The target is a DUF2867 domain-containing protein from Alphaproteobacteria.

Target sequence: MLIDKYIPSFQFSEQHSLEINAQASNVLRAAINYQPDNDSIIRAAIVIREFPNKFIDHIKRNSFPVKRPFSLRNFILLDHLEDHEVVFGLAGRFWQADYGQVLLQDRKDFMRFNDHGAAKLALNFSVERLGNNRTRLATETRVCCLDVEANRKFTPYWYLIRPVSGLIRRRMLATIGRMAMVS

Starting nanobody, numbered sequentially along the chain: QVQLVESGGGLVQAGGSLRLSCAASGRDVLLRIMAWFRQAPGKEREFVAAVKLLGDTKYADSVKGRFTISRDNAKNTVFLQMNSLKPEDTAVYYCAATNRWGFSTGEEDYAYWGQGTQVTVSS

Here is the predicted structure of the unmutated complex.
Amino acid sequence: MLIDKYIPSFQFSEQHSLEINAQASNVLRAAINYQPDNDSIIRAAIVIREFPNKFIDHIKRNSFPVKRPFSLRNFILLDHLEDHEVVFGLAGRFWQADYGQVLLQDRKDFMRFNDHGAAKLALNFSVERLGNNRTRLATETRVCCLDVEANRKFTPYWYLIRPVSGLIRRRMLATIGRMAMVS
Amino acid sequence: QVQLVESGGGLVQAGGSLRLSCAASGRDVLLRIMAWFRQAPGKEREFVAAVKLLGDTKYADSVKGRFTISRDNAKNTVFLQMNSLKPEDTAVYYCAATNRWGFSTGEEDYAYWGQGTQVTVSS
Repeated sequence: MLIDKYIPSFQFSEQHSLEINAQASNVLRAAINYQPDNDSIIRAAIVIREFPNKFIDHIKRNSFPVKRPFSLRNFILLDHLEDHEVVFGLAGRFWQADYGQVLLQDRKDFMRFNDHGAAKLALNFSVERLGNNRTRLATETRVCCLDVEANRKFTPYWYLIRPVSGLIRRRMLATIGRMAMVS
Repeated sequence: QVQLVESGGGLVQAGGSLRLSCAASGRDVLLRIMAWFRQAPGKEREFVAAVKLLGDTKYADSVKGRFTISRDNAKNTVFLQMNSLKPEDTAVYYCAATNRWGFSTGEEDYAYWGQGTQVTVSS
């Protein structure tokens, strides 16, 4: 798997799949071209996830300027293997109120990222031909905490966000499937 | 470090055509989205067109039907074919690119920018 190149070792992972009535090349093309910012359900899920942070900010009475909200568009394309797999990456301190997001520009930034107390995340989409114009679209998320502090802090966060994380991933697969069948 | 270099700008009469090119160079160049923006004198920079890695395109309403964006992934090069040019198309045209998963017509999503090339359309 291409994702092994970017996160070969990880403490947390999650996998989802969906069967799509489309050719594997069309499914992967849809995954590469997918834009999470255009999905109203994913935006709603992110808003729900952020509600406790906004409430805390209100109580603290302007203790901080509003920092960058979490956005799936901060993922960057890391790699692409034609007709097989596409990989996206993200880095930060996802358990923090402002997510501690790091703006990466390219895959070299992702590979070099080694900040103390932080984590790296990779997300792929991969395709498997099932025959008869059917394809299994799969996604795997891997999280590598870069030290013991990051692992300790991320662990409760991981389990807290799993319902929202699962919703987002299932929604992504469904949307990619629809894009692939229209093309 | 990715560097974007535009070419193909110049002076052309109204109704004429120009083709802009932008070549991306650098080590390990992989660009999910390549785009063109333009800035007329005294105006804000505005989105013109974008093309995703596998050919999907988007255009500003003001250029639909007249401009065509394309890319050559082997050369990491994006092109803007501009037909039926109007004096209102006079601007500095900027090449932009990003690997971000998100995509919009806003400048804030683009990480890499060229220096720009002047396009002047005379009456």

All structures and binding effects described here were computed, and none was measured in a laboratory.

## Step 1: p.Leu53Phe + p.Arg100Asn

In the starting binder, Leu53 in CDR2 rested against target Ile32, while Arg100 in CDR3 only grazed the surface around target Arg73. The binder with both replacements was predicted to bind more avidly and became the current lead. The pose shifted, bringing Phe53 against target Arg29, while Asn100 stayed peripheral. Neither replacement could be credited alone.

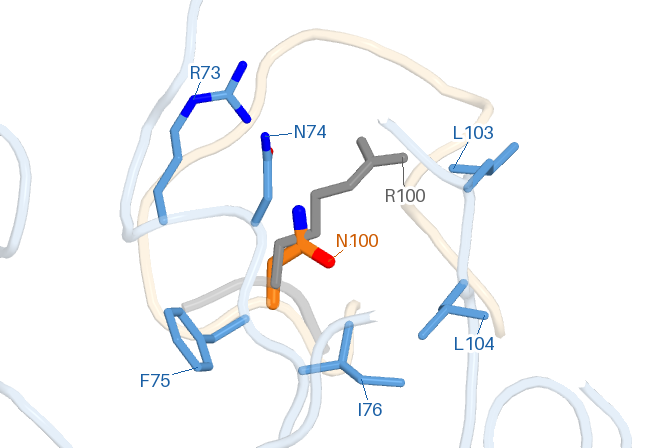
p.Arg100Asn near target Arg73, Phe75 and Ile76, with the old side chain gray, the new one orange and target residues blue. Dashes in these pictures mark polar contacts in a single prediction; the text counts only contacts that most of the models share.

## Step 2: p.Lys52Arg + p.Gly102Phe + p.Gly106Glu

Lys52 in CDR2 hydrogen-bonded to the target backbone at Asn33 and Tyr34. In CDR3, Gly102 shared a backbone hydrogen bond with target Arg73, and Gly106 had no stable partner. The triple mutant was expected to bind far less avidly than the current lead. It could not be placed reliably on the target, so the cause remained unclear.

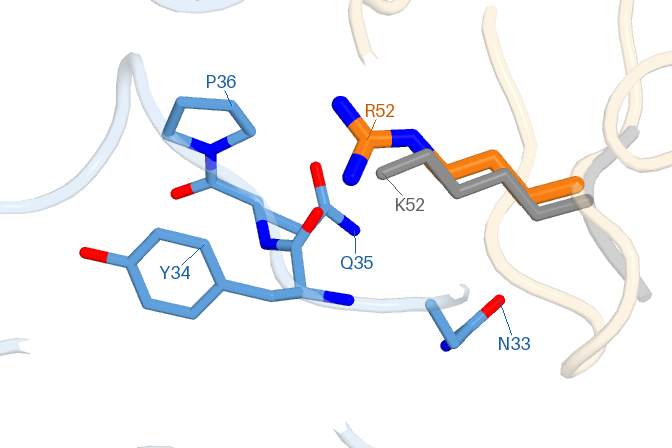
p.Lys52Arg overlaid on the earlier pose, beside target Asn33, Tyr34 and Gln35.

## Step 3: p.Arg32Ala

This step examined Arg32 in CDR1, which just brushed target Leu77. Predicted binding was diminished by the replacement. Ala32 made no lasting contact, and the interface rearranged, with losses including the hydrogen bond from binder Asp28 to target His80. The long side chain may have supported this pose indirectly.

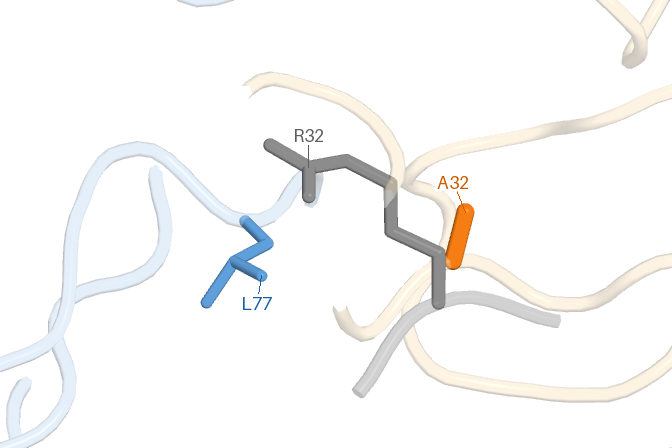
p.Arg32Ala beside target Leu77.

## Step 4: p.Arg32Ala + p.Gly102Phe + p.Ala111Ser

Arg32 still skimmed target Leu77, Gly102 held the backbone of target Arg73, and Ala111 in CDR3 lay against target Gln105. Once all three replacements were made, the modelled interaction was strengthened, and this became the current lead.

Phe102 now covered target Tyr34, Gln35, Pro36, Leu72 and Arg73. Ser111 stayed against target Gln105, and Ala32 had no consistent partner. A ring burying surface that glycine left open was a plausible explanation, although it was never introduced alone.

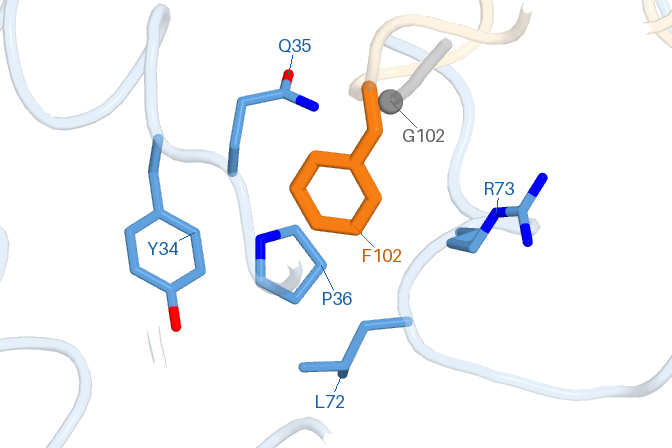
p.Gly102Phe among target Tyr34, Gln35, Pro36, Leu72 and Arg73.

## Step 5: p.Leu31Tyr + p.Leu54Arg + p.Asp109Asn

Leu31 in CDR1 touched target Leu77 and Asp79, Leu54 in CDR2 sat on target Arg29 and Ile32, and Asp109 in CDR3 formed salt bridges with target Arg68 and Arg73. The predicted call was reduced binding.

Tyr31 met target Leu77 and His80, Arg54 kept only target Ile32, and Asn109 lost both bridges. Removing an acid and adding a base near target arginines probably spoiled the charge match.

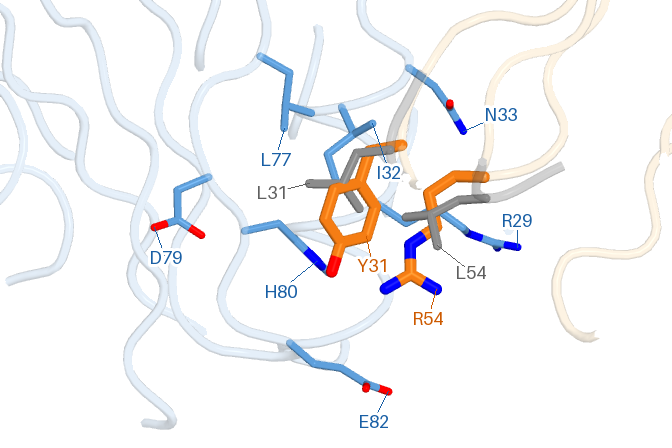
p.Leu54Arg and p.Leu31Tyr with target Arg29, Ile32, Leu77 and His80.

## Step 6: p.Lys52Arg

Lys52 donated hydrogen bonds to target Gln35 and the backbone of target Ile32. The computed effect of arginine was strongly unfavorable for binding. Arg52 still touched target Asn33 but made neither bond, and binder Trp101 lost its bond to the backbone of target Ala31. Since the charge was unchanged, the broader guanidinium group probably fitted poorly where lysine's compact amine had sat.

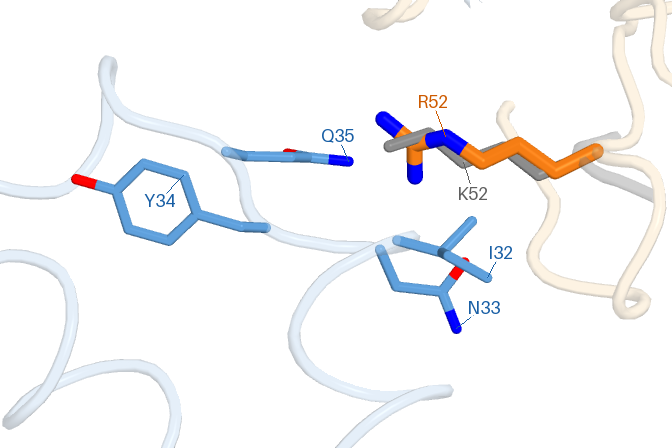
p.Lys52Arg beside target Ile32, Asn33, Tyr34 and Gln35.

## Step 7: p.Leu54Gln + p.Trp101Phe

Leu54 leaned on target Arg29 and Ile32. Trp101 in CDR3 nestled among target Tyr34, Phe75, Phe88, Leu123 and Phe125, hydrogen-bonding to the target backbone at Ala31 and Ile32. The binder with both replacements was predicted to bind far less avidly than the current lead. No dependable pose emerged, but shrinking the buried ring and making a hydrophobic contact polar could both have contributed.

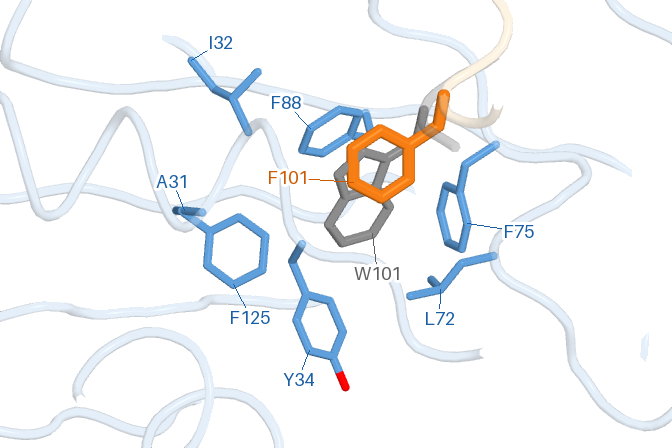
p.Trp101Phe with target Tyr34, Phe75, Phe88 and Phe125.

## Step 8: p.Leu31Tyr

Leu31 lay along a target strand at Leu77 and Asp79. The tyrosine mutant was expected to bind much as the current lead did, and was not kept. Tyr31 retained both contacts and added target His80. This tolerance suggested that the loss in step 5 came from the other replacements.

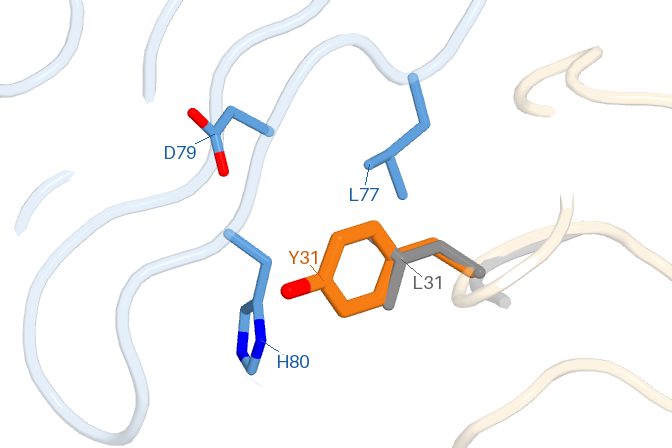
p.Leu31Tyr beside target Leu77, Asp79 and His80.

## Step 9: p.Phe102Ile

Here the subject was Phe102, which spanned the target from the Tyr34–Pro36 stretch to Leu72 and Arg73. Predicted binding was essentially unaffected, and phenylalanine stayed. Ile102 retained only target Pro36, while binder Leu30 picked up target Asp79. A smaller hydrophobic side chain apparently sufficed.

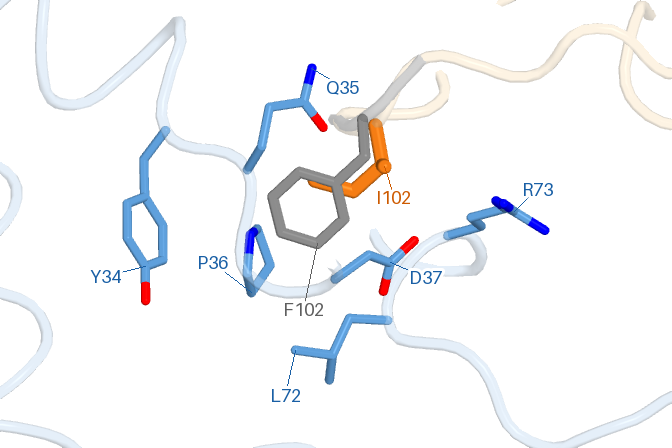
p.Phe102Ile near target Tyr34, Pro36, Leu72 and Arg73.

## Step 10: p.Asp28Leu + p.Leu31Tyr + p.Phe102Tyr

Asp28 in CDR1 sat against the like-charged target Asp106, Leu31 touched target Leu77 and Asp79, and Phe102 covered the patch around target Pro36. Once these replacements were made, the modelled interaction was severely undermined. There was no trustworthy pose to explain why. Tyr31 had been tolerated alone, so suspicion fell on Leu28, the added hydroxyl of Tyr102, or the combination.

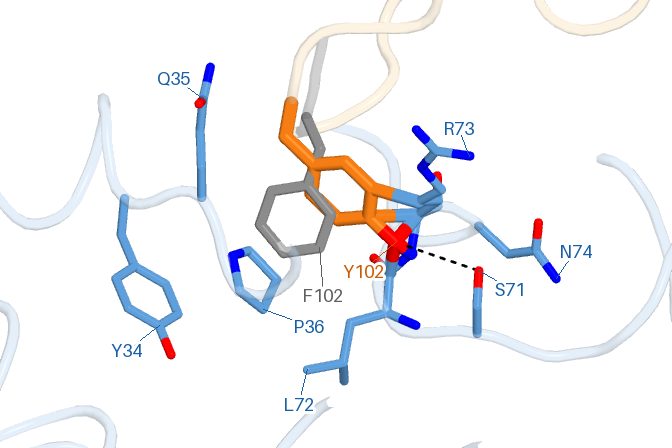
p.Phe102Tyr with target Tyr34, Pro36, Leu72 and Arg73.

## Step 11: p.Phe53Met + p.Asn100Glu + p.Ser111Arg

Phe53 contacted target Ile32 and His80, Asn100 lightly touched target Arg73, and Ser111 met target Gln105. The predicted call was little change in binding, so the current lead stood.

Met53 added target Leu77, Glu100 formed a salt bridge with target Arg73, and Arg111 kept target Gln105. Binder Asp28 also paired with target Arg107. The new charge pairs may only have repaid the cost of shedding water.

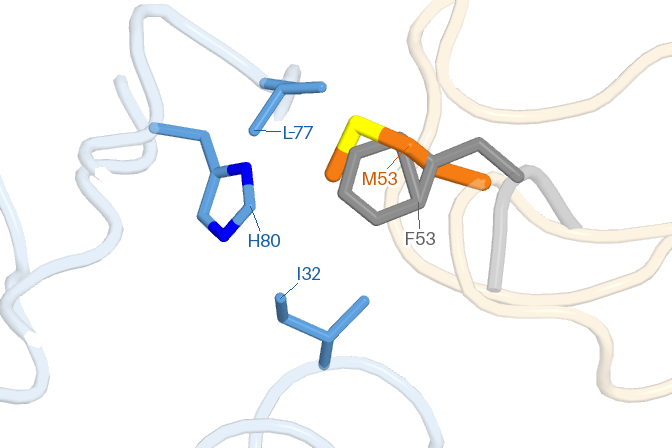
p.Phe53Met beside target Ile32, Leu77 and His80.

## Step 12: p.Trp101Phe + p.Asp109Tyr

Trp101 occupied the target's aromatic pocket, and Asp109 bridged target Arg68 and Arg73. The computed effect of the pair was unfavorable for binding. Phe101 kept the backbone bond with target Phe75, but lost the bonds to target Ala31 and Ile32 and the contacts with target Tyr34, Leu123 and Phe125. Tyr109 hardly reached the target. Both poorer pocket filling and the missing charge probably mattered.

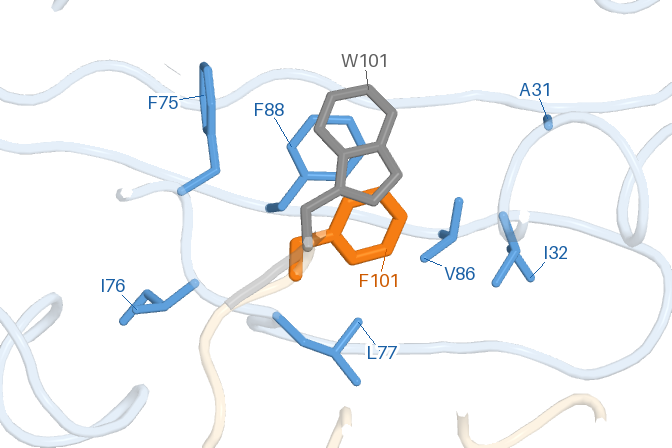
p.Trp101Phe among target Ile32, Phe75, Leu77 and Phe88.

## Step 13: p.Asp56Asn + p.Trp101Phe

Asp56 in CDR2 hydrogen-bonded to target Asn33, while Trp101 reached as far as target Leu123 and Phe125. The binder with these replacements was predicted to bind less avidly than the current lead. Asn56 still held target Asn33, now through a backbone bond, whereas Phe101 again lacked the indole's reach and hydrogen bonds. That made the smaller ring the likelier cause.

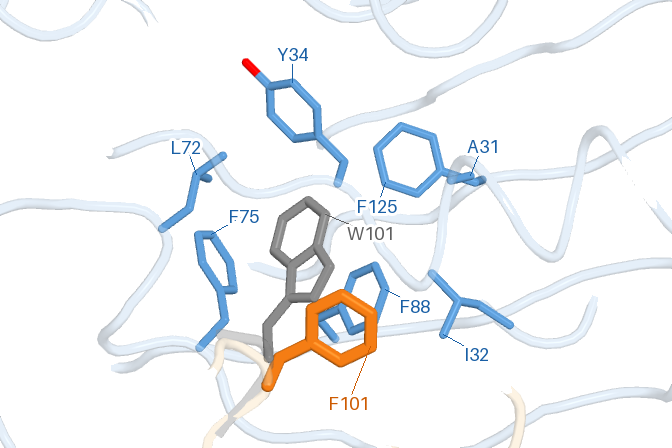
p.Trp101Phe with target Ala31, Ile32, Phe75 and Phe125.

## Step 14: p.Leu54Val + p.Trp101Tyr

Leu54 touched target Arg29 and Ile32, its backbone bonding to the former, and Trp101 filled the aromatic pocket. The double mutant was expected to bind far less avidly than the current lead.

Val54 kept the packing but lost the bond. Tyr101 bonded to the backbone of target Ala31 but no longer Ile32, and missed target Tyr34 and Leu123. A phenol seemed a poor substitute for the indole, though valine may have shared the blame.

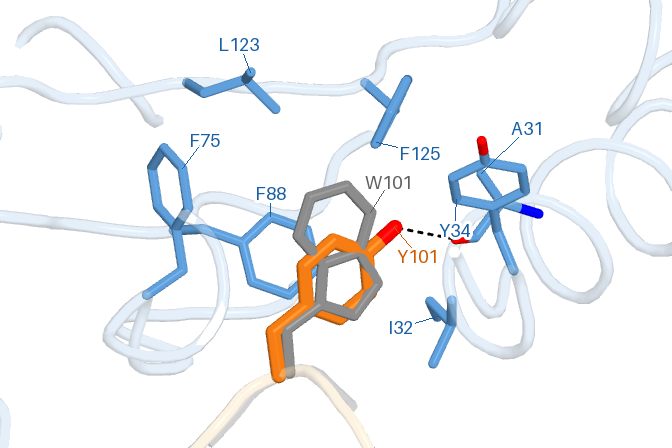
p.Trp101Tyr among target Ala31, Phe75, Phe88 and Phe125.

## Step 15: p.Leu31Phe

This step returned to Leu31, resting on target Leu77 and Asp79. Predicted binding was about the same with phenylalanine, and leucine was retained. Like tyrosine, Phe31 added target His80, suggesting that this site had room for a ring but gained little from one.

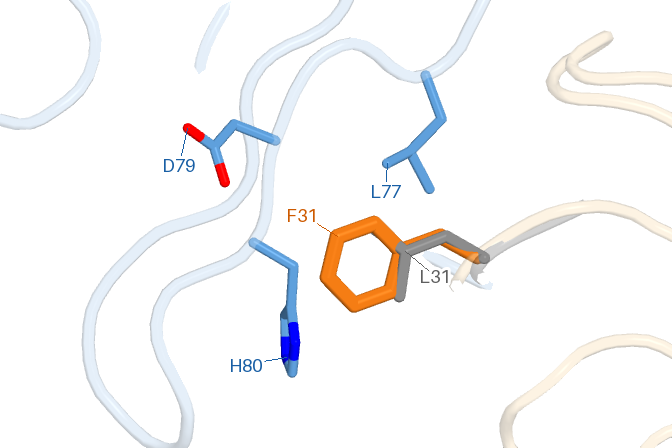
p.Leu31Phe beside target Leu77, Asp79 and His80.

## Step 16: p.Phe53Leu

Phe53 lay against target Ile32 and His80. Once the original leucine was restored, the modelled interaction was strengthened, and this became the current lead.

Leu53 touched only target His80, and binder Asp28 gained a salt bridge with target Arg107. That bridge had appeared without benefit in step 11, so the contacts did not fully explain the gain. The smaller side chain may have let the loops settle better.

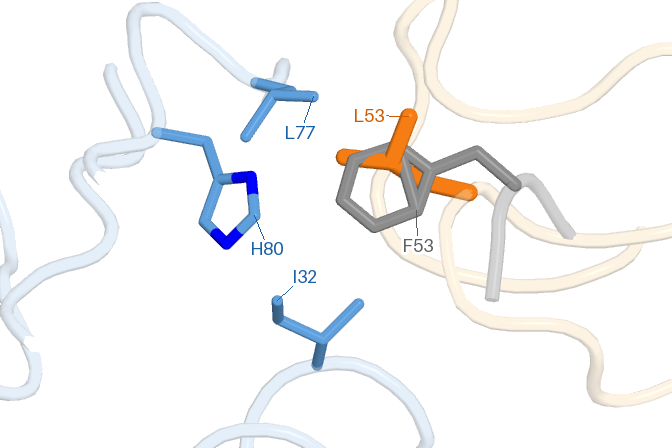
p.Phe53Leu beside target Ile32, Leu77 and His80.

## Step 17: p.Ala32Val

Ala32 now sat against target Leu77. The computed effect of valine was strongly unfavorable for binding. Val32 kept that contact, but binder Leu53 left target His80, and binder Asp109 lost its bridge to target Arg68. Since the larger, flexible arginine had been accommodated earlier, the trouble probably lay in branching close to the backbone in this pose.

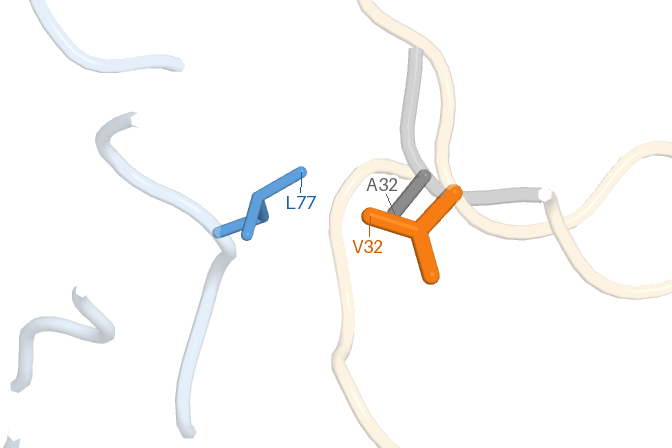
p.Ala32Val beside target Leu77.

## What the predictions favored

The best design came from step 16 and carried p.Arg32Ala + p.Arg100Asn + p.Gly102Phe + p.Ala111Ser. It was predicted to bind far better than the starting nanobody, with a confidently modelled interface.

Final sequence: QVQLVESGGGLVQAGGSLRLSCAASGRDVLLAIMAWFRQAPGKEREFVAAVKLLGDTKYADSVKGRFTISRDNAKNTVFLQMNSLKPEDTAVYYCAATNNWFFSTGEEDYSYWGQGTQVTVSS

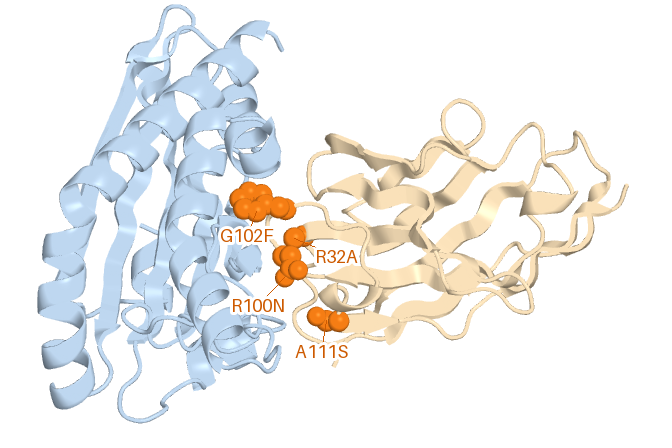
The final complex, with the target pale blue, the binder pale orange and side chains that differ from the start as orange spheres.

The predictions favored a binder anchored by Trp101, whose indole both filled the target's aromatic pocket and hydrogen-bonded to its backbone. Beside it, position 102 suited a hydrophobic side chain, either phenylalanine or isoleucine. Support came from Lys52 bonding to target Ile32 and Gln35, and probably from Leu54 on the target helix and an acidic residue at 109 facing target Arg68. In the final setting, alanine suited binder position 32 and leucine suited 53, while 31 had tolerated aromatic rings.

The clearest things to avoid in the binder were arginine at 52 and valine at 32. Smaller rings at 101, replacement of Leu54 and loss of the charge at 109 were also disfavored, though only tested alongside other changes. Extra contacts or salt bridges did not by themselves ensure stronger predicted binding.